Antibody Fv variants against Drosophila odorant-binding protein 28a

The starting design is an antibody Fv modelled against a mostly helical face of general odorant-binding protein 28a from Drosophila melanogaster.

Target: FDEKEALAKLMESAESCMPEVGATDADLQEMVKKQPASTYAGKCLRACVMKNIGILDANGKLDTEAGHEKAKQYTGNDPAKLKIALEIGDTCAAITVPDDHCEAAEAYGTCFRGEAKKHGLL

Starting design: VH: QVQLVQSGAEVKKPGASVKVSCKASGYNSTSYRMHWVRQAPGQGLEWMGRIYVSKGFIKYAPRLQDRVTMTRDTSTSTVYMELSSLRSEDTAVYYCARQDVSGGLYWGQGTTVTVSS VL: DVVMTQSPLSLPVTLGQPASISCKSSQSLSPMFDMNMLNWFQQRPGQSPRRLIYEASNRDSGVPDRFSGSGSGTDFTLKISRVEAEDVGVYYCMQDLFFTWTFGQGTRLEIK

Predicted complex (target, then binder):
């Protein structure tokens, strides 16, 4: 597992998405800093990135199996972090989200941030 | 082993343009960003921008975005930086620097550009 | 925009003595993993910059072990345990958090 390579791939996806959804550098910085999206374009950026990495399907729904694969990839050899990441993923996959894919992505993001705070990760 | 060779020194008049090349050799990958950094005489390092070579994604420094253009030719492993509407304060050594996704970082030898009337 | 601030800007040091350079960023350089996107460079007179430290504390290949980096978040330090004559030059911190670069102003190290 290479954290710098993972960040580089995330940034490549974001750079591909930004012109597509009209997102700005400020929208990108909010996403990386794990802050709520302040613009609709910022919400669409997150949806586009989530679809590109495979955790959001074409209908704007969280793909639980893909989320589990990413949790394994990004928690490395820490079983306690993996357990928490899987719990957060399963909890957030069960929420009801708007039909609008951009609003859905932000709703999932809000869930992820809230669950992370409950586990002391934020 | 990655090596970057830049084009030779240039002398230009104010208002002209300069185009500096940076050719990569040794490791054949396009999964990297090529940065341009300049240094005026006696001054610090100033980032000008970069291009992600495989996808063509570009980011320019805001102070220079109206005058700088970066392009690439993947068939020759060469990246170009063009600076237009030259002024005397653009006199500097211009470096290319390659940042690989794997974390490697490589610098060109520098290209001196002198802008004088 | 990230602002990188180095101190001191001029650092006269007695040969064989330690040196320490501070770098502060206007925002955290630790994005989402336990890494800090902070680099240290050395530029000897007339040469291209040379990376010494990446990710705040990792020495680059071929860098002597008298160079070390530390810090996290917004506060970082480069230390040279025993300054040698070949260490004369300018030292820069640089952030690469979003794969856009910001350099500090530079610290000129000289032997007094």
């Amino acid at each position: 597992f290479d954290e710098k390579e993972a960040l580089a791939k995330l940034m490549e996806s974001a750079e591909s998405c930004m012109p597509e959804v009209g997102a700005t550098d400020a929208d990108l910085q909010e996403m990386v800093k794990k802050q709520p999206a302040s613009t609709y374009a910022g919400k669409c950026l997150r949806a586009c990135v989530m679809k590109n990495i495979g955790i959001l399907d074409a209908n704007g729904k969280l793909d639980t199996e893909a989320g589990h694969e990413k949790a394994k990839q990004y928690t490395g050899n820490d079983p306690a972090k993996l357990k928490i990441a899987l719990e957060i993923g399963d909890t957030c996959a069960a929420i009801t989200v708007p039909d609008d894919h951009c609003e859905a992505a932000e709703a999932y993001g809000t869930c992820f941030r809230g669950e992370a705070k409950k586990h002391g990760l934020l | 082993q990655v090596q970057l060779v830049q084009s030779g020194a240039e002398v230009k008049k104010p208002g002209a343009s300069v185009k500096v090349s940076c050719k990569a050799s040794g490791y054949n990958s396009t999964s990297y960003r090529m940065h341009w950094v300049r240094q005026a005489p006696g001054q610090g390092l100033e980032w000008m921008g970069r291009i992600y070579v495989s996808k063509g994604f570009i980011k320019y420094a805001p102070r220079l975005q109206d005058r700088v253009t970066m392009t690439r030719d993947t068939s020759t492993s060469t990246v170009y930086m063009e600076l237009s509407s030259l002024r005397s304060e653009d006199t500097a050594v211009y470096y290319c620097a390659r940042q690989d996704v794997s974390g490697g970082l490589y610098w060109g030898q520098g290209t001196t550009v002198t802008v004088s009337s | 925009d990230v602002v990188m601030t180095q101190s001191p800007l001029s650092l006269p040091v007695t040969l064989g003595q330690p040196a320490s350079i501070s770098c502060k960023s206007s925002q955290s350089l630790s994005p989402m993993f336990d890494m800090n996107m902070l680099n240290w460079f050395q530029q000897r007179p007339g040469q291209s910059p040379r990376r010494l430290i990446y990710e705040a504390s990792n020495r680059d290949s071929g860098v002597p072990d008298r160079f070390s980096g530390s810090g996290s978040g917004t506060d970082f330090t480069l230390k040279i345990s025993r300054v040698e004559a070949e260490d004369v030059g300018v030292y820069y911190c640089m952030q690469d958090l979003f794969f856009t670069w910001t350099f500090g102003q530079g610290t000129r190290l000289e032997i007094k």

Every structure here is a model, and every binding outcome is predicted from that modelled interface rather than measured. Numbering is sequential along each chain. Antibody residues are marked heavy or light, and unmarked residues belong to the target.

The heavy chain meets acidic side chains: heavy R33 and R50 form salt bridges with target E15, heavy K59 pairs with D25, and heavy Y52 hydrogen-bonds to E12. The light chain covers more hydrophobic ground, with light F98 and F99 meeting at target M11, while light D96 pairs with K4. Each candidate is compared with the reference, the best design so far.

1. Heavy K55Y replaces a CDR-H2 lysine that only grazes E12. The candidate is predicted to bind far worse. It has no reliable pose. Positive charge near this acidic helix may matter, but so faint a contact does not explain the size of the loss.

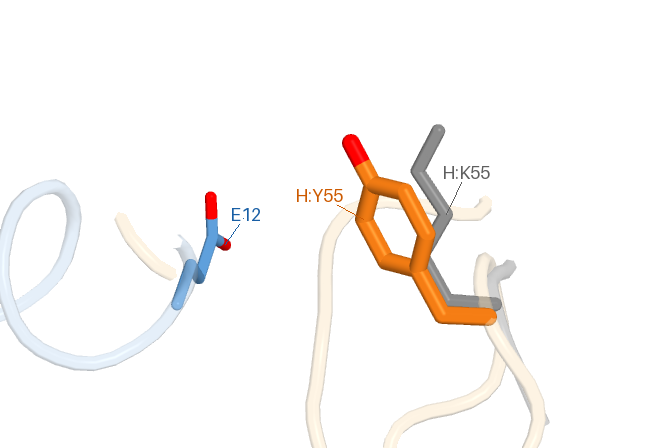
Heavy K55Y beside E12, with the old side chain gray, the new one orange and target residues blue. These views use one predicted model apiece and draw its polar contacts as dashes; a bond that most other predictions lack is treated as absent in the text.

2. Light D96N changes the CDR-L3 aspartate that forms a salt bridge with K4. Predicted affinity is much lower, and the model cannot place the antibody with confidence. Asparagine keeps the size but removes the charge, which suggests that the ion pair matters.

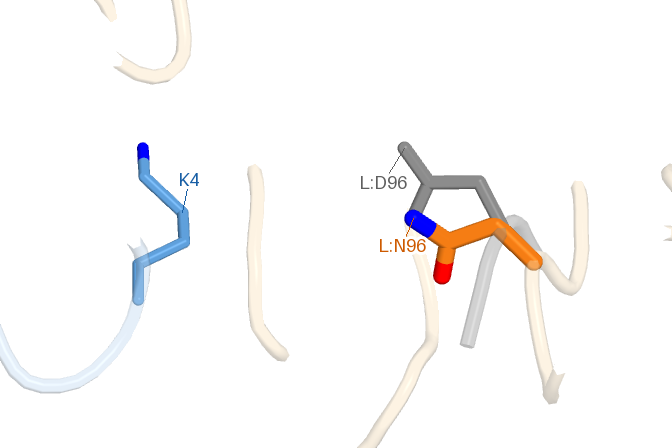
Light D96N next to target K4.

3. Heavy F57N comes with light D34H. The phenylalanine rests on E15 and S16, and the aspartate brushes E3 and K81. Predicted binding is reduced. The asparagine hydrogen-bonds to S16, the histidine has no steady partner, and the bonds from heavy R33 to E15 and heavy Y52 to E12 disappear. Lost aromatic packing may unsettle these neighbours, though neither swap is isolated.

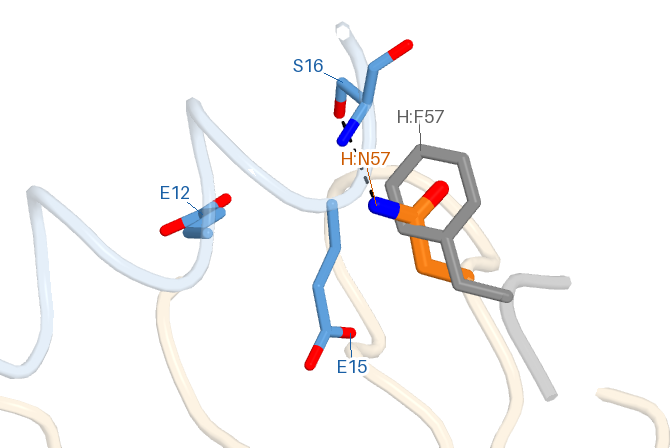
Heavy F57N with target E12, E15 and S16.

4. Heavy K59Y swaps out the CDR-H2 lysine paired with D25. The predicted effect is strongly negative. No dependable pose emerges, plausibly because a neutral ring cannot replace the salt bridge.

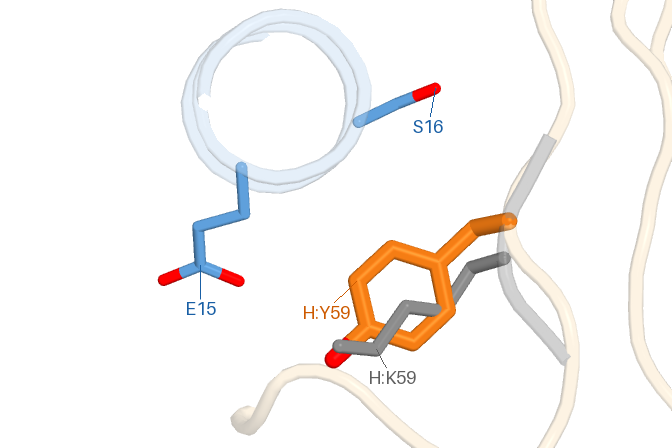
Heavy K59Y near target E15 and S16, with the old binder laid onto the new pose.

5. Light M35H/F99Y changes a CDR-L1 methionine lying against E3, K4 and L7 and a CDR-L3 phenylalanine against L7, A8 and M11. Predicted binding is essentially unchanged, so the reference stays. The histidine packs and hydrogen-bonds at E3, and the tyrosine keeps M11. The swaps could each be neutral or could cancel.

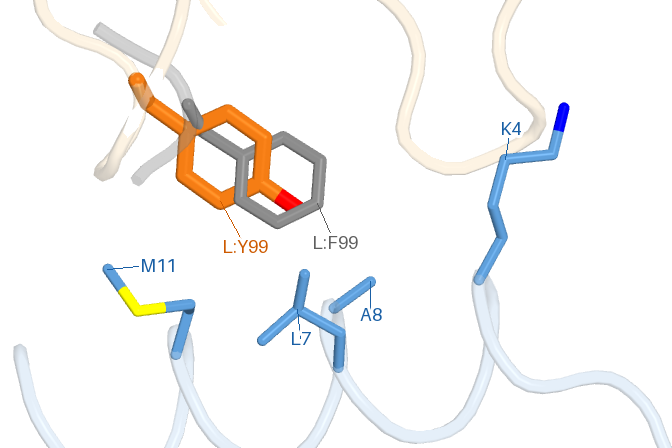
Light F99Y among target K4, L7, A8 and M11.

6. Light M32I/F98A alters a CDR-L1 methionine that skims K34 and the CDR-L3 ring covering M11, Q29 and V32. Predicted binding is sharply reduced, with no trustworthy pose. Alanine may leave that patch uncovered, but the isoleucine could also contribute.

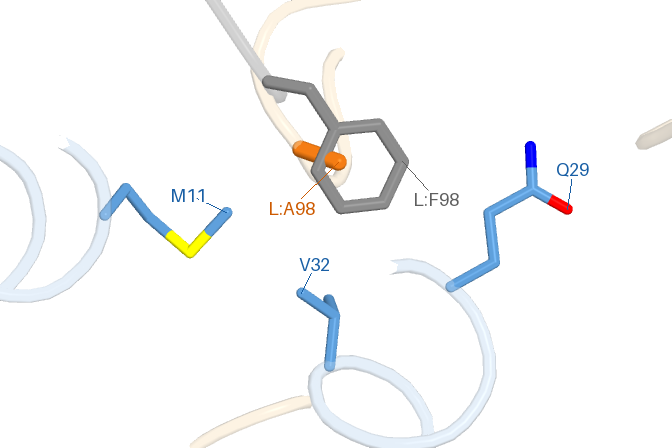
Light F98A facing target M11, Q29 and V32.

7. Heavy G104A, at a CDR-H3 glycine with no steady target contact, joins light F98A at the ring over M11, Q29 and V32. This candidate is predicted to bind much worse. Its pose is also uncertain. Suspicion falls on the shared light F98A, although it is not tested alone.

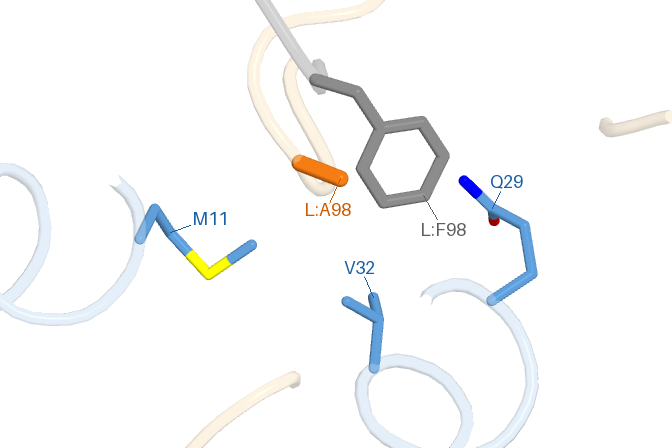
Target M11, Q29 and V32 around light F98A.

8. Light F99Y alone adds a hydroxyl to the ring touching L7, A8 and M11. Predicted binding is improved, and this becomes the reference. The tyrosine lies against A8 and M11. Meanwhile K4 gains a salt bridge with light E55 and no longer sits near the like charge of light R51, so the benefit may be indirect. The comparison also implies that light M35H offsets this gain in candidate 5.

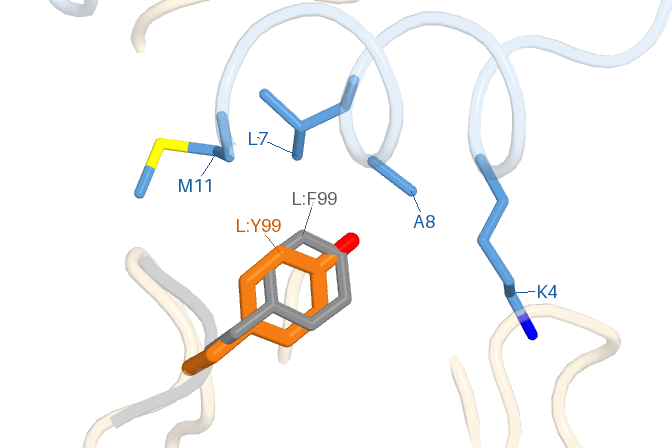
Light F99Y with target K4, L7, A8 and M11.

9. Heavy S31R/S54K replaces serines in CDR-H1 and CDR-H2, neither in steady contact with the target. Predicted affinity is much higher, and both swaps enter the reference. The arginine forms a salt bridge with E5, and the lysine takes over from heavy K55 in pairing with E12. Long cationic side chains apparently reach glutamates that serine cannot, though their separate shares are unknown.

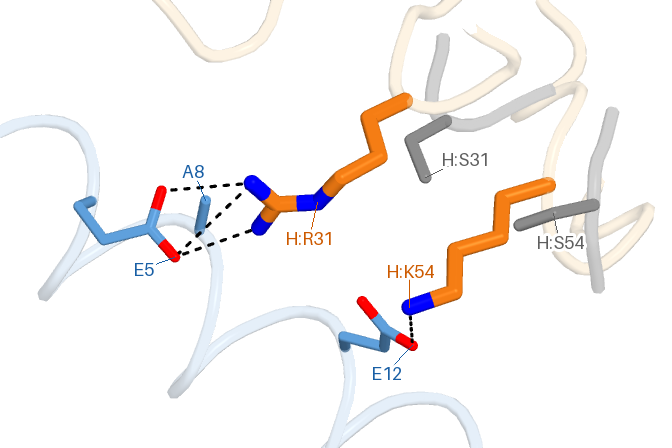
Heavy S31R/S54K along target E5, A8 and E12.

10. Light F98V shrinks the side chain now touching M11, Q29, V32 and K33. The predicted effect is neutral, and the swap is not kept. Valine contacts L28, Q29 and V32, and light M32 gains a backbone hydrogen bond with V32. A smaller hydrophobic group seems sufficient here.

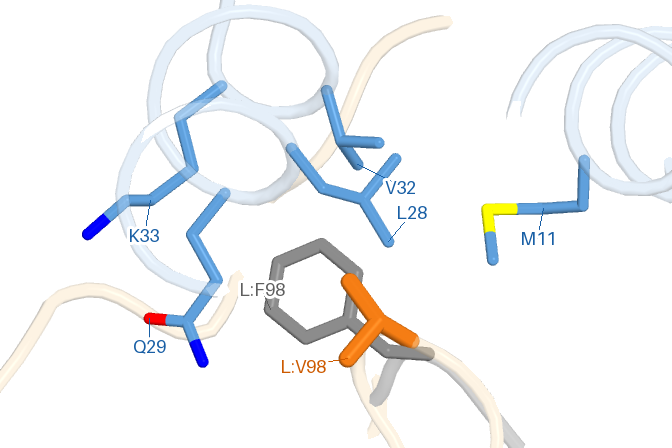
Light F98V with target M11, L28, Q29, V32 and K33.

11. Light Y99S replaces a tyrosine that, in this reference, rests on M11 and hydrogen-bonds to the A8 backbone. Predicted binding is greatly reduced, and the pose is unresolved. Serine keeps a hydroxyl but probably lacks the reach and bulk to fill this site.

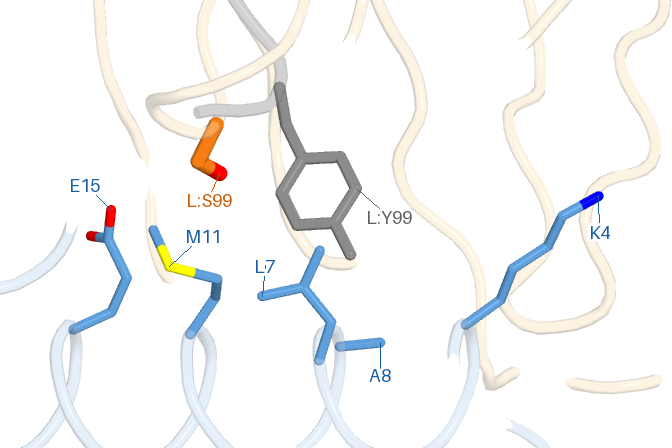
Light Y99S amid target K4, L7, A8, M11 and E15.

12. Light S30V/F98V changes a CDR-L1 serine with no stable contact and the ring over M11, Q29, V32 and K33. Predicted affinity is about the same, leaving the reference in place. Light V30 just reaches K33, and light V98 again meets L28, Q29 and V32. Set beside candidate 10, light S30V appears to add little.

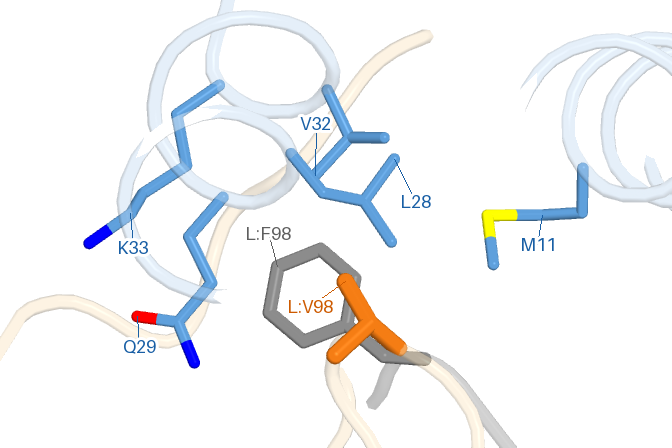
Target M11, L28, Q29, V32 and K33 around light F98V.

13. Light M35H alone replaces the methionine now resting on E3. The candidate is predicted to bind slightly worse. Histidine adds a hydrogen bond to E3, but light F33 loses target F1 and A6, and heavy Y52 loses its bond to E12. Those losses may narrowly outweigh the gains.

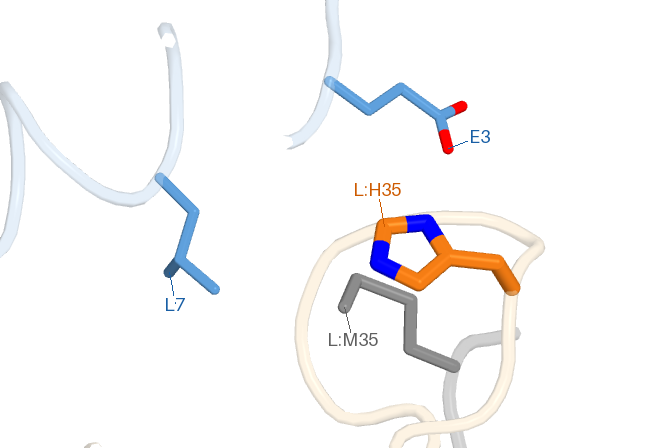
Light M35H beside target E3 and L7.

14. Light S30V/P31I changes the noncontacting serine and the adjacent proline, which sits against V32. The predicted effect is positive, and the pair joins the reference. Isoleucine spans L7 and V32, while valine grazes K33. Backbone hydrogen bonds appear between light S28 and target K33 and between light M32 and target V32. Replacing proline may let CDR-L1 settle closer, although that swap is not isolated.

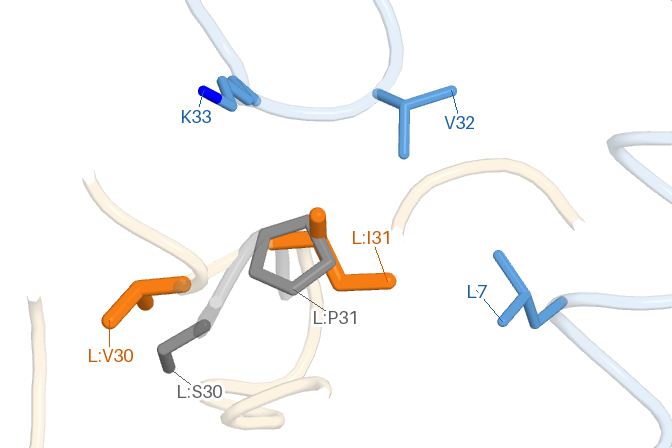
Light S30V/P31I with target L7, V32 and K33.

15. Heavy S102D accompanies light Q27D. The CDR-H3 serine brushes K4, and the CDR-L1 glutamine hydrogen-bonds to K33. Predicted binding is effectively unchanged, and neither swap is kept. Both aspartates only skim the nearby lysines and form no salt bridge, which may be why the added charge brings nothing.

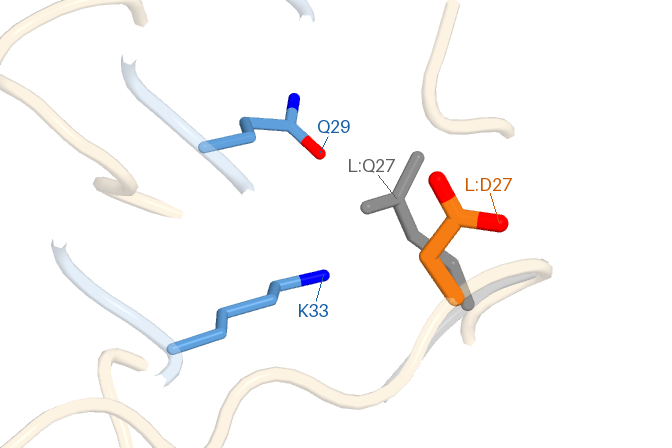
Light Q27D near target Q29 and K33.

16. Heavy R31K/F57L replaces the arginine paired with E5 and the ring lying across E12, E15 and S16. Predicted affinity is far lower. Lysine makes no steady contact, leucine keeps only E15, and heavy R33 loses its salt bridge, as in candidate 3. Preserving charge and hydrophobicity seems insufficient without the shape, though either swap could dominate.

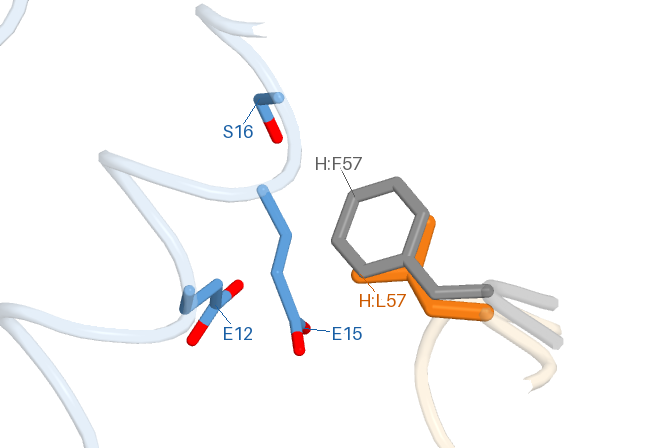
Heavy F57L against target E12, E15 and S16.

17. Light E55Y/F98S alters a CDR-L2 glutamate, paired with K4 but close to acidic E3, and the ring now on Q29 and V32. The predicted effect is about neutral, so the reference holds. Tyrosine leans on K4, while serine hydrogen-bonds to D25 and Q29 and touches L28. These contacts and the relief of repulsion may balance lost salt bridges, including that from heavy K59 to D25.

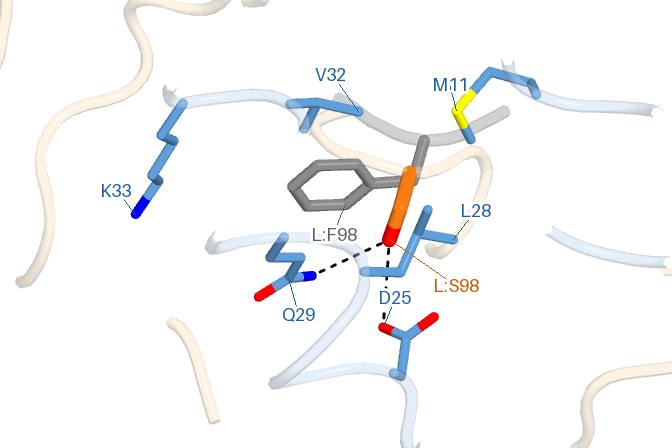
Light F98S with target M11, D25, L28, Q29, V32 and K33.

18. Heavy R31N comes with light L97F. The arginine pairs with E5, and the CDR-L3 leucine touches K33. The candidate is predicted to bind worse. Asparagine finds no steady partner, while phenylalanine contacts Q29 and V32. Losing the E5 salt bridge is a likely cause, consistent with candidate 16, but the two swaps are not separated.

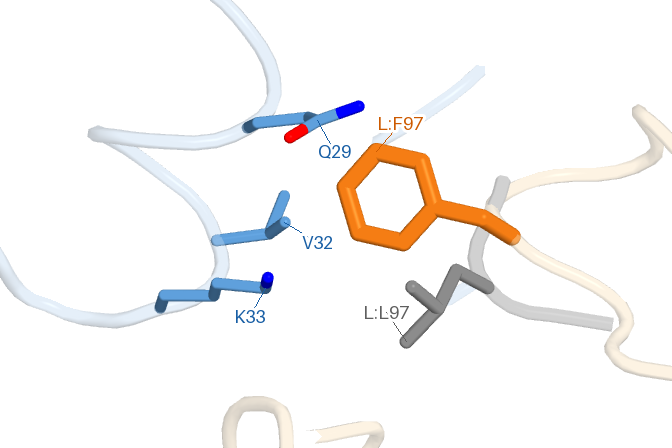
Light L97F beside target Q29, V32 and K33.

The best design overall is candidate 14, carrying heavy S31R/S54K and light S30V/P31I/F99Y. It is predicted to bind far better than the start, and its interface is modelled with confidence.

Final design: VH: QVQLVQSGAEVKKPGASVKVSCKASGYNSTRYRMHWVRQAPGQGLEWMGRIYVKKGFIKYAPRLQDRVTMTRDTSTSTVYMELSSLRSEDTAVYYCARQDVSGGLYWGQGTTVTVSS VL: DVVMTQSPLSLPVTLGQPASISCKSSQSLVIMFDMNMLNWFQQRPGQSPRRLIYEASNRDSGVPDRFSGSGSGTDFTLKISRVEAEDVGVYYCMQDLFYTWTFGQGTRLEIK

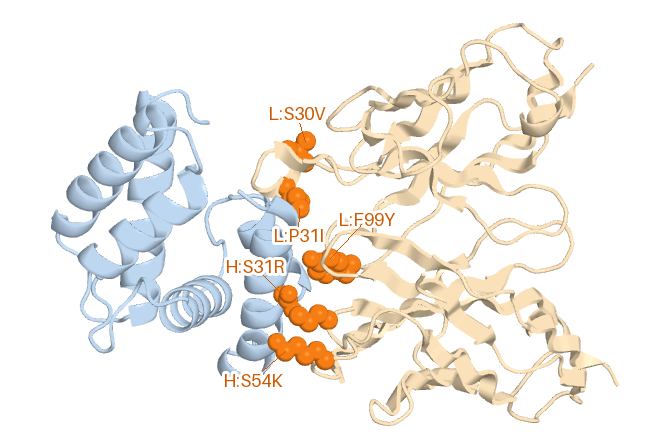
The whole final complex, with the target pale blue, the antibody pale orange and side chains that differ from the start as orange spheres.

Against this target, the predictions favor a cationic heavy chain facing E5, E12, E15 and D25, with arginines at heavy 31, 33 and 50, lysines at heavy 54, 55 and 59, and aromatic rings at heavy 52 and 57. On the other side they favor aspartate at light 96 for K4, tyrosine at light 99 over M11, and hydrophobic CDR-L1 side chains around L7 and V32, including light I31 and M35. Light 98 is more permissive, accepting valine and, in one pairing, serine, although both alanine candidates fare badly.

The predictions argue against neutralizing light 96, placing tyrosine at heavy 55 or 59, and cutting light 99 down to serine. On evidence from paired swaps only, they also discourage giving up the arginine at heavy 31 or the ring at heavy 57.